Interviewer: What is the target, and where does the binder sit?

Designer: It is a bacterial helix-turn-helix protein, or one domain of it. A 66-residue minibinder sits against its helices and nearby loops. All structures and binding outcomes here are computed predictions, not experimental measurements.

Interviewer: The target sequence is: MADRSPSARTPPAKPARRAPNNVQRLREEQLLTKAELARKAGVSPLTVTRIEHGLECRVDTKRKIILALGLTPSDRRKVFGPSPGGRLS

The starting binder is: QDIIERYEDRMEHEMDEREHRRIFEEFLRELRRRDGRRYREMMREVERTGDWLDAFVRLYIRWMAQ

This is the structural model for those sequences.
Amino acid sequence: MADRSPSARTPPAKPARRAPNNVQRLREEQLLTKAELARKAGVSPLTVTRIEHGLECRVDTKRKIILALGLTPSDRRKVFGPSPGGRLS
Amino acid sequence: QDIIERYEDRMEHEMDEREHRRIFEEFLRELRRRDGRRYREMMREVERTGDWLDAFVRLYIRWMAQ
Repeated sequence: MADRSPSARTPPAKPARRAPNNVQRLREEQLLTKAELARKAGVSPLTVTRIEHGLECRVDTKRKIILALGLTPSDRRKVFGPSPGGRLS
Repeated sequence: QDIIERYEDRMEHEMDEREHRRIFEEFLRELRRRDGRRYREMMREVERTGDWLDAFVRLYIRWMAQ
């Protein structure tokens, strides 16, 4: 069995798949550390750190974060939507 | 599945900060055995940031973008 594949050109570095959100801003407005938010939400500090870097998280994790910030699920876009300033980070 | 993905999954499901650190130490031992280049990259990032959890997430993002 022989397999001959031409070498592929390496493209430029691809951006990581991240979706900006407002978790860090809202957390800091409440003067909470990442560990404090994590405890309130019932998630690990890793989970908070990931979310603040814009990585995807499960819907149930989003709900936990929203509630820990003192908001309701109807505020999901306030937390996981674009910033009021309209600039993506 | 990449080594860092497996350990990220384990940490995501762990609430206890002491267990978090224990999982990270296990990750470093496995990484050192299987990918010395990435191990050294991780250790440099931990030193640079002074925050192993932030370093872990930053390199997770970097490595998964490759």

Binder Val57, in helix 4, rests against target Thr49, Arg50 and His53. What does valine 57 to leucine do?

Designer: The design ranks worse. Leucine keeps those partners, but binder Tyr60 loses target Leu55 and binder Ile61 loses target Arg18. The extra bulk may displace the helix.

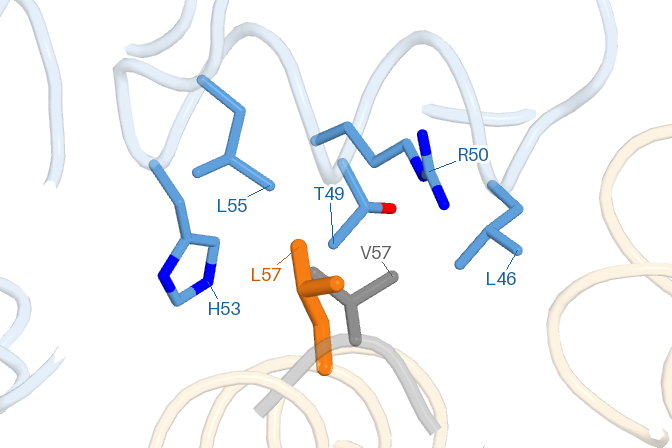
Valine 57 to leucine, with the old side chain gray, the new one orange, and target residues including Thr49, Arg50 and His53 blue. In every panel, a dashed line is a polar contact in that particular model; the text follows the consensus of the predictions, so the two can differ.

Interviewer: A turn along, binder Ile61 touches target Arg18, His53 and Leu55. What about isoleucine 61 to threonine?

Designer: Computed binding is about level, so the starting binder remains the current lead. Threonine only grazes target Ala16 and Leu55, and binder Tyr60 loses Leu55. The contacts don't explain why this is tolerated.

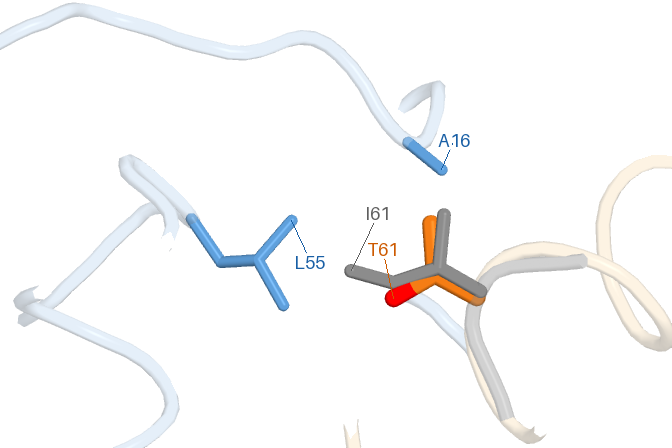
Isoleucine 61 to threonine near target Ala16 and Leu55, with the old binder overlaid on the new pose.

Interviewer: In helix 1, binder Glu8 lies against target Arg50 in a salt bridge. How does glutamate 8 to serine fare?

Designer: Computed binding goes up, making this the current lead. Serine hydrogen-bonds to Arg50, and binder Glu17 gains a salt bridge to target Arg39. A shorter polar side chain may let the binder settle more favorably.

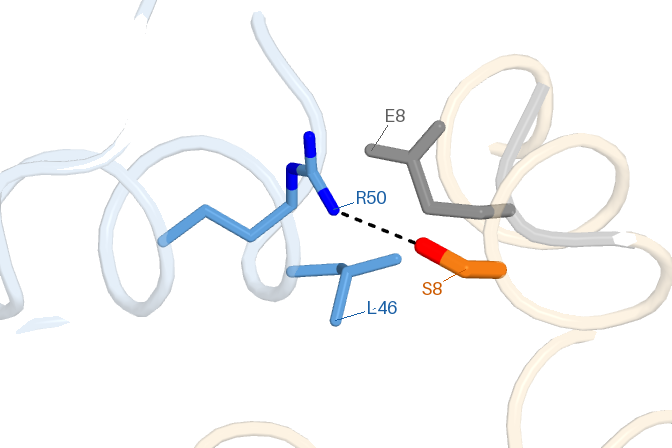
Glutamate 8 to serine beside target Leu46 and Arg50.

Interviewer: With Ser8 in place, what about isoleucine 61 to glutamate, where the binder meets target Arg18, His53 and Leu55?

Designer: It ranks worse. Glutamate touches Arg18 and Leu55 and forms a salt bridge with the arginine, but loses His53. The charge pair apparently cannot make up for isoleucine's fit.

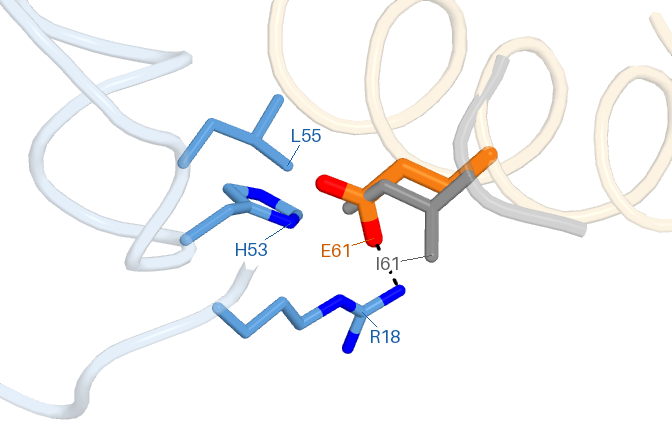
Isoleucine 61 to glutamate among target Arg18, His53 and Leu55.

Interviewer: Binder Leu53, in helix 4, leans on target Pro45 and Leu46. What follows from leucine 53 to phenylalanine?

Designer: Computed binding goes down sharply, and the binder has no reliable predicted placement. The rigid ring is probably too large to sit against this target helix.

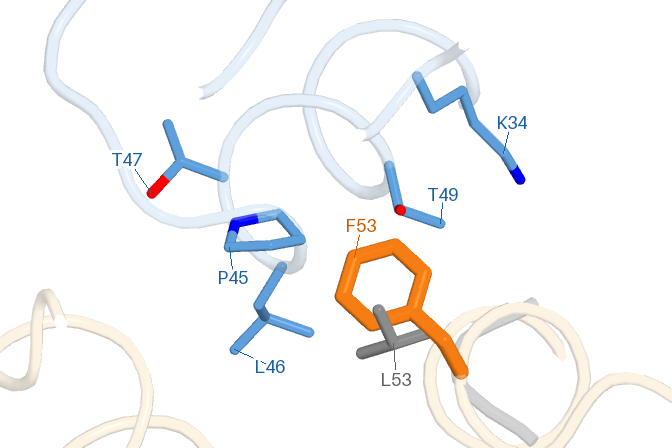
Leucine 53 to phenylalanine, overlaid on the earlier pose, near target Pro45, Leu46 and Thr49.

Interviewer: And isoleucine 61 to phenylalanine, at the contact with target Arg18, His53 and Leu55?

Designer: That ranks worse than the current lead. The ring keeps only Leu55, suggesting that shape matters here beyond being hydrophobic.

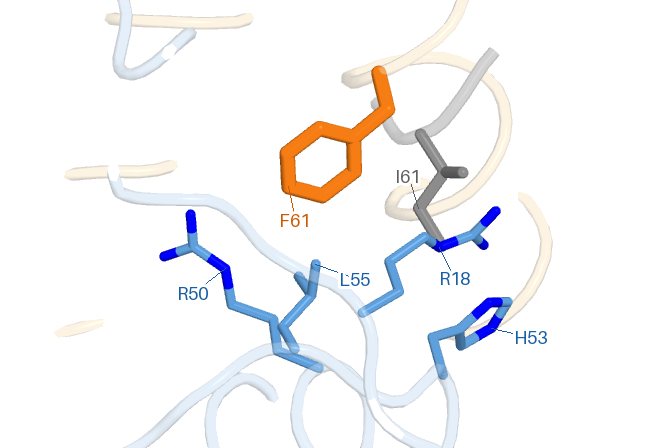
Isoleucine 61 to phenylalanine with target Arg18, Arg50, His53 and Leu55.

Interviewer: Binder Val57 still touches target Thr49, Arg50 and His53. What does valine 57 to leucine do alongside Ser8?

Designer: The design ranks far worse. Leucine holds those neighbors, but binder Glu17, Phe56 and Ile61 lose target Arg39, Leu46 and Arg18, respectively. One added carbon seems to disturb the fit across the interface.

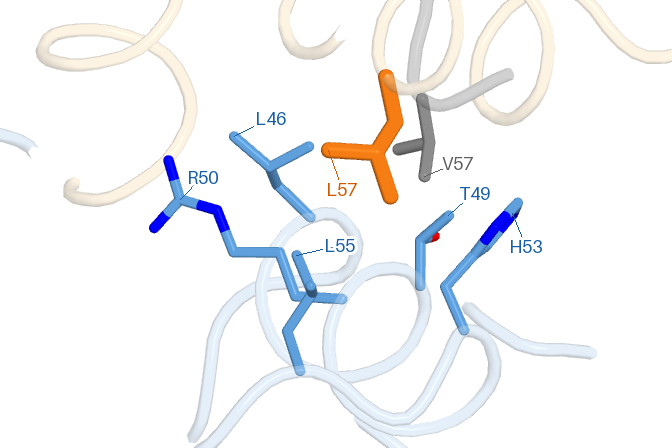
Valine 57 to leucine in the Ser8 binder, beside target Thr49, Arg50 and His53.

Interviewer: Asp51, in a binder loop, forms a salt bridge with target Lys34. What about aspartate 51 to histidine?

Designer: The ranking hardly moves, and Asp51 stays. Histidine only brushes Lys34, while binder Asp54 picks up a salt bridge to that lysine, which may compensate.

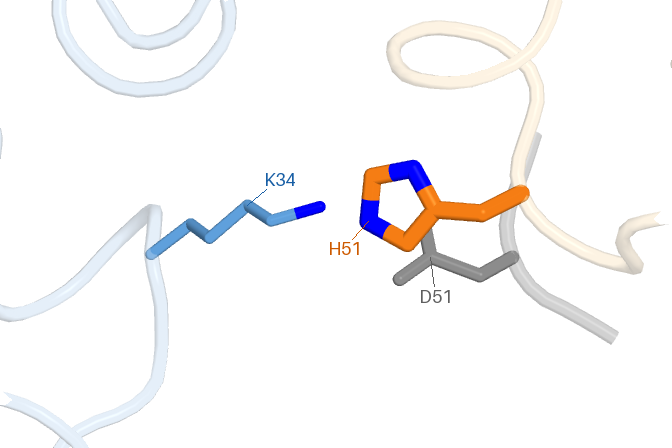
Aspartate 51 to histidine beside target Lys34.

Interviewer: Back at binder Leu53, against target Pro45 and Leu46, how does leucine 53 to alanine do?

Designer: It ranks better and becomes the current lead. Alanine makes only light contact with target Leu46 and Thr49, while binder Glu12 now lies against target Arg50. Given the phenylalanine result, less bulk here probably lets the helices fit together more easily.

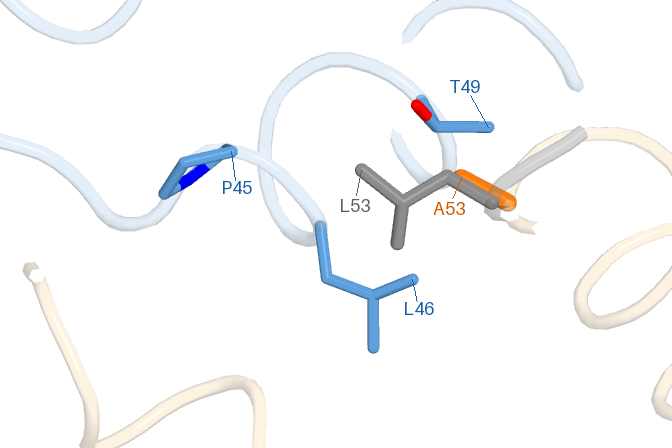
Leucine 53 to alanine near target Pro45, Leu46 and Thr49.

Interviewer: Consider serine 8 to methionine, valine 57 to glutamate and alanine 65 to valine together. Ser8 hydrogen-bonds to target Arg50, Val57 touches target Leu46, Thr49, Arg50 and His53, and Ala65, in helix 4, skims target Lys14 and Pro15.

Designer: Computed binding goes down steeply, with no dependable pose. Burying a charge at position 57 is a plausible cause, but the three changes cannot be separated.

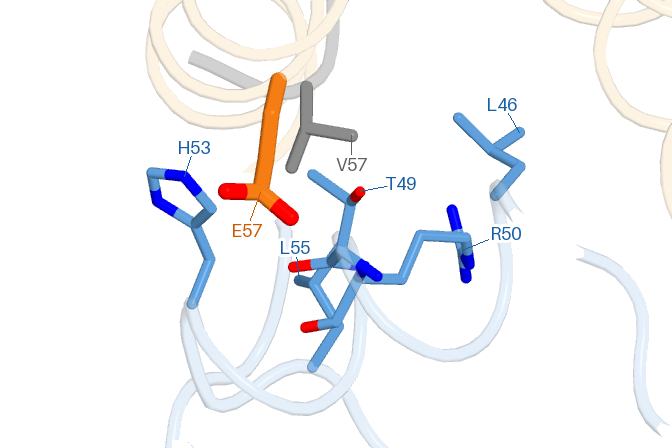
Valine 57 to glutamate, overlaid on the earlier pose, among target Leu46, Thr49, Arg50 and His53.

Interviewer: Binder Met11, in helix 1, touches target Leu46 and has a backbone hydrogen bond with target Ser44. What about methionine 11 to leucine?

Designer: Computed binding goes up, and the change is kept. Both contacts persist, so they don't explain the gain. Leucine is less flexible and may give up less freedom on binding.

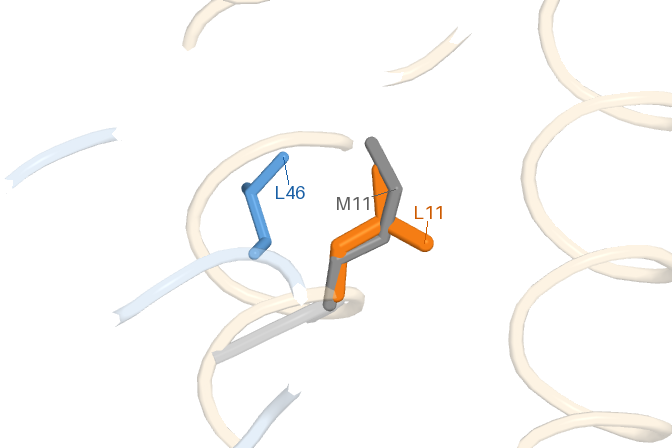
Methionine 11 to leucine beside target Leu46.

Interviewer: What about combining methionine 15 to isoleucine, histidine 20 to serine and isoleucine 23 to leucine? Met15, in a binder loop, covers target Gly42, Val43 and Ser44. In binder helix 2, His20 hydrogen-bonds to Ser44 and touches target Pro45 and Leu46, while Ile23 has no consistent target partner.

Designer: This design ranks better and is now the current lead. Ile15 keeps Gly42 and Val43, Ser20 keeps Pro45, and Leu23 still lacks a steady partner. A backbone hydrogen bond with target Ser44 passes from binder Glu14 to Glu12. The binder may reseat around the target loop, though no single change can take the credit.

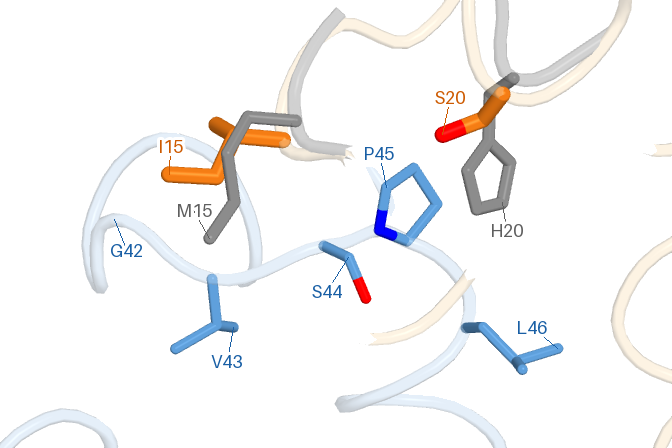
Methionine 15 to isoleucine and histidine 20 to serine along target Gly42 through Leu46.

Interviewer: Binder Glu17, in helix 2, lies along target Arg39 and pairs with its charge. What does glutamate 17 to tryptophan do?

Designer: Computed binding goes down. The ring touches target Ala35 and Pro45 instead, which probably doesn't repay the lost salt bridge.

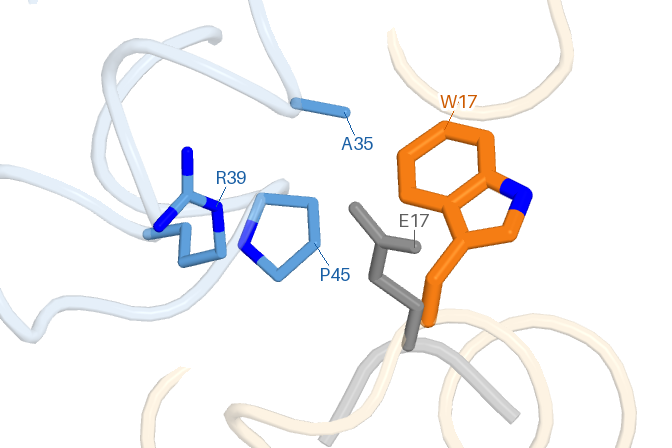
Glutamate 17 to tryptophan with target Ala35, Arg39 and Pro45.

Interviewer: Binder Glu12, in helix 1, rests on target Arg50 in a salt bridge, besides its backbone bond with target Ser44. And glutamate 12 to alanine?

Designer: It ranks about the same, so Glu12 stays. Alanine loses Arg50 but has backbone hydrogen bonds with target Ser44 and Thr47. The added bond may offset the loss, or the salt bridge may contribute little.

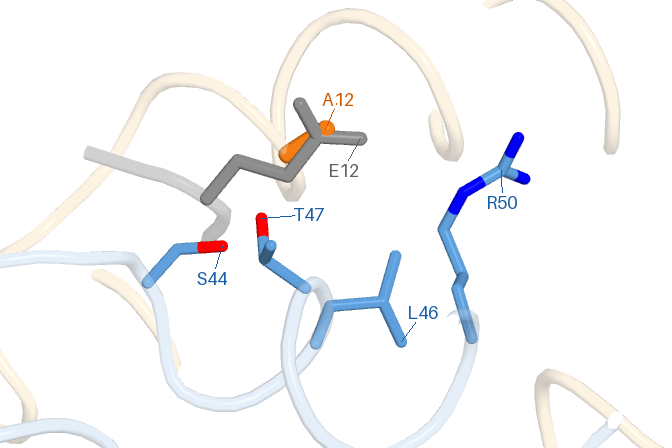
Glutamate 12 to alanine near target Ser44, Thr47 and Arg50.

Interviewer: Binder Ile61 still spans target Arg18, His53 and Leu55. How does isoleucine 61 to leucine compare?

Designer: It ranks worse. Leucine keeps Arg18 and Leu55 but misses His53, and binder Tyr60 loses Leu55. The two side chains are the same size, so the position of the branch likely matters. Threonine, tolerated earlier, branches next to the backbone as isoleucine does.

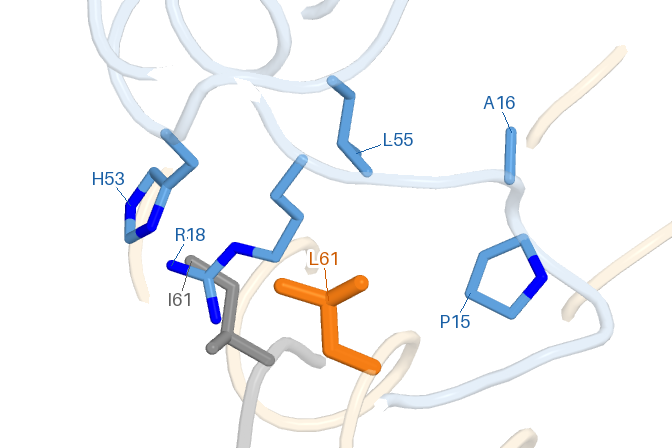
Isoleucine 61 to leucine beside target Arg18, His53 and Leu55.

Interviewer: Starting from those same three contacts, what does isoleucine 61 to phenylalanine do in the current lead?

Designer: Computed binding goes down a long way. The ring touches target Ala16 and Leu55, giving up Arg18 and His53, and binder Tyr60 again loses Leu55. It probably cannot fit the space isoleucine fills.

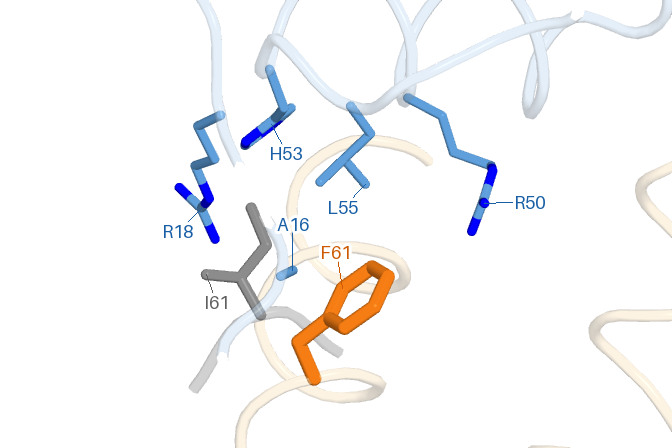
Isoleucine 61 to phenylalanine among target Ala16, Arg18, His53 and Leu55.

Interviewer: Take glutamate 5 to tryptophan, isoleucine 15 to leucine and alanine 53 to serine together. Glu5, in binder helix 1, grazes target Lys14, Ile15 covers target Gly42 and Val43, and Ala53 now rests on target Thr49.

Designer: The design ranks far worse, and no trustworthy complex is predicted. With no contacts to inspect and no change isolated, the cause stays unclear.

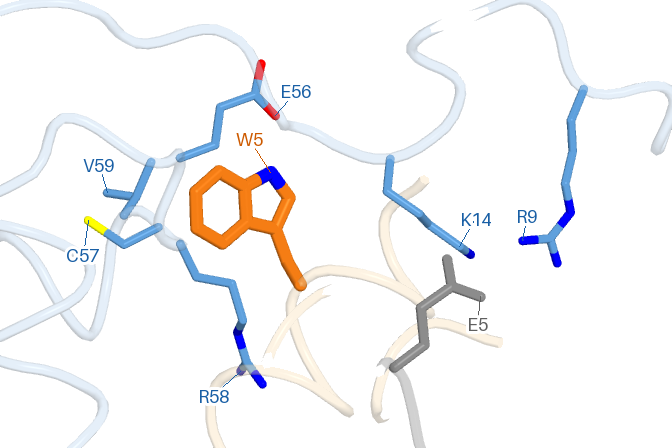
Glutamate 5 to tryptophan, overlaid on the earlier pose, with target Arg9, Lys14 and Glu56 through Val59.

Interviewer: Which design is best overall?

Designer: The one carrying Ser8, Leu11, Ile15, Ser20, Leu23 and Ala53. It ranks far better than the start, and its interface is predicted with confidence. Its sequence is: QDIIERYSDRLEHEIDERESRRLFEEFLRELRRRDGRRYREMMREVERTGDWADAFVRLYIRWMAQ

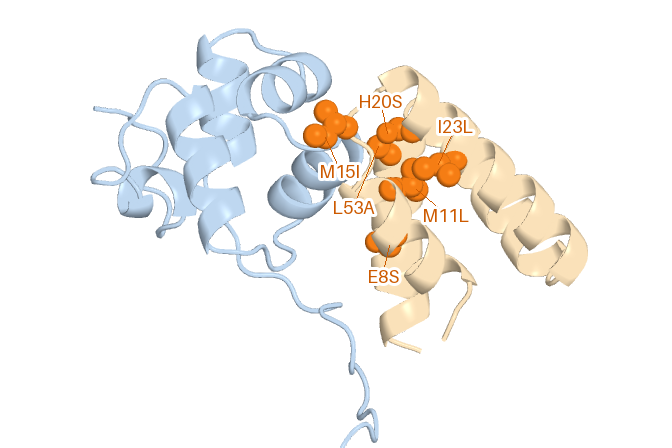
The final complex, with the target pale blue, the binder pale orange, and side chains that differ from the start as orange spheres.

Interviewer: So what does this target want from a binder?

Designer: The predictions favor compact side chains on binder helix 4: alanine at 53 against target Thr49, valine at 57 among target Leu46, Thr49, Arg50 and His53, and isoleucine at 61 across target Arg18, His53 and Leu55. They also favor binder Leu11 on target Leu46, a small hydrogen-bonding residue at 8 for target Arg50, and glutamate at 17 for target Arg39. Binder Ile15, Ser20 and Leu23 are supported only as a set, while the salt bridges from binder Glu12 and Asp51 each appear replaceable. Computed binding argues against aromatic rings at binder positions 17, 53 and 61, leucine at 57 or 61, and glutamate at 61.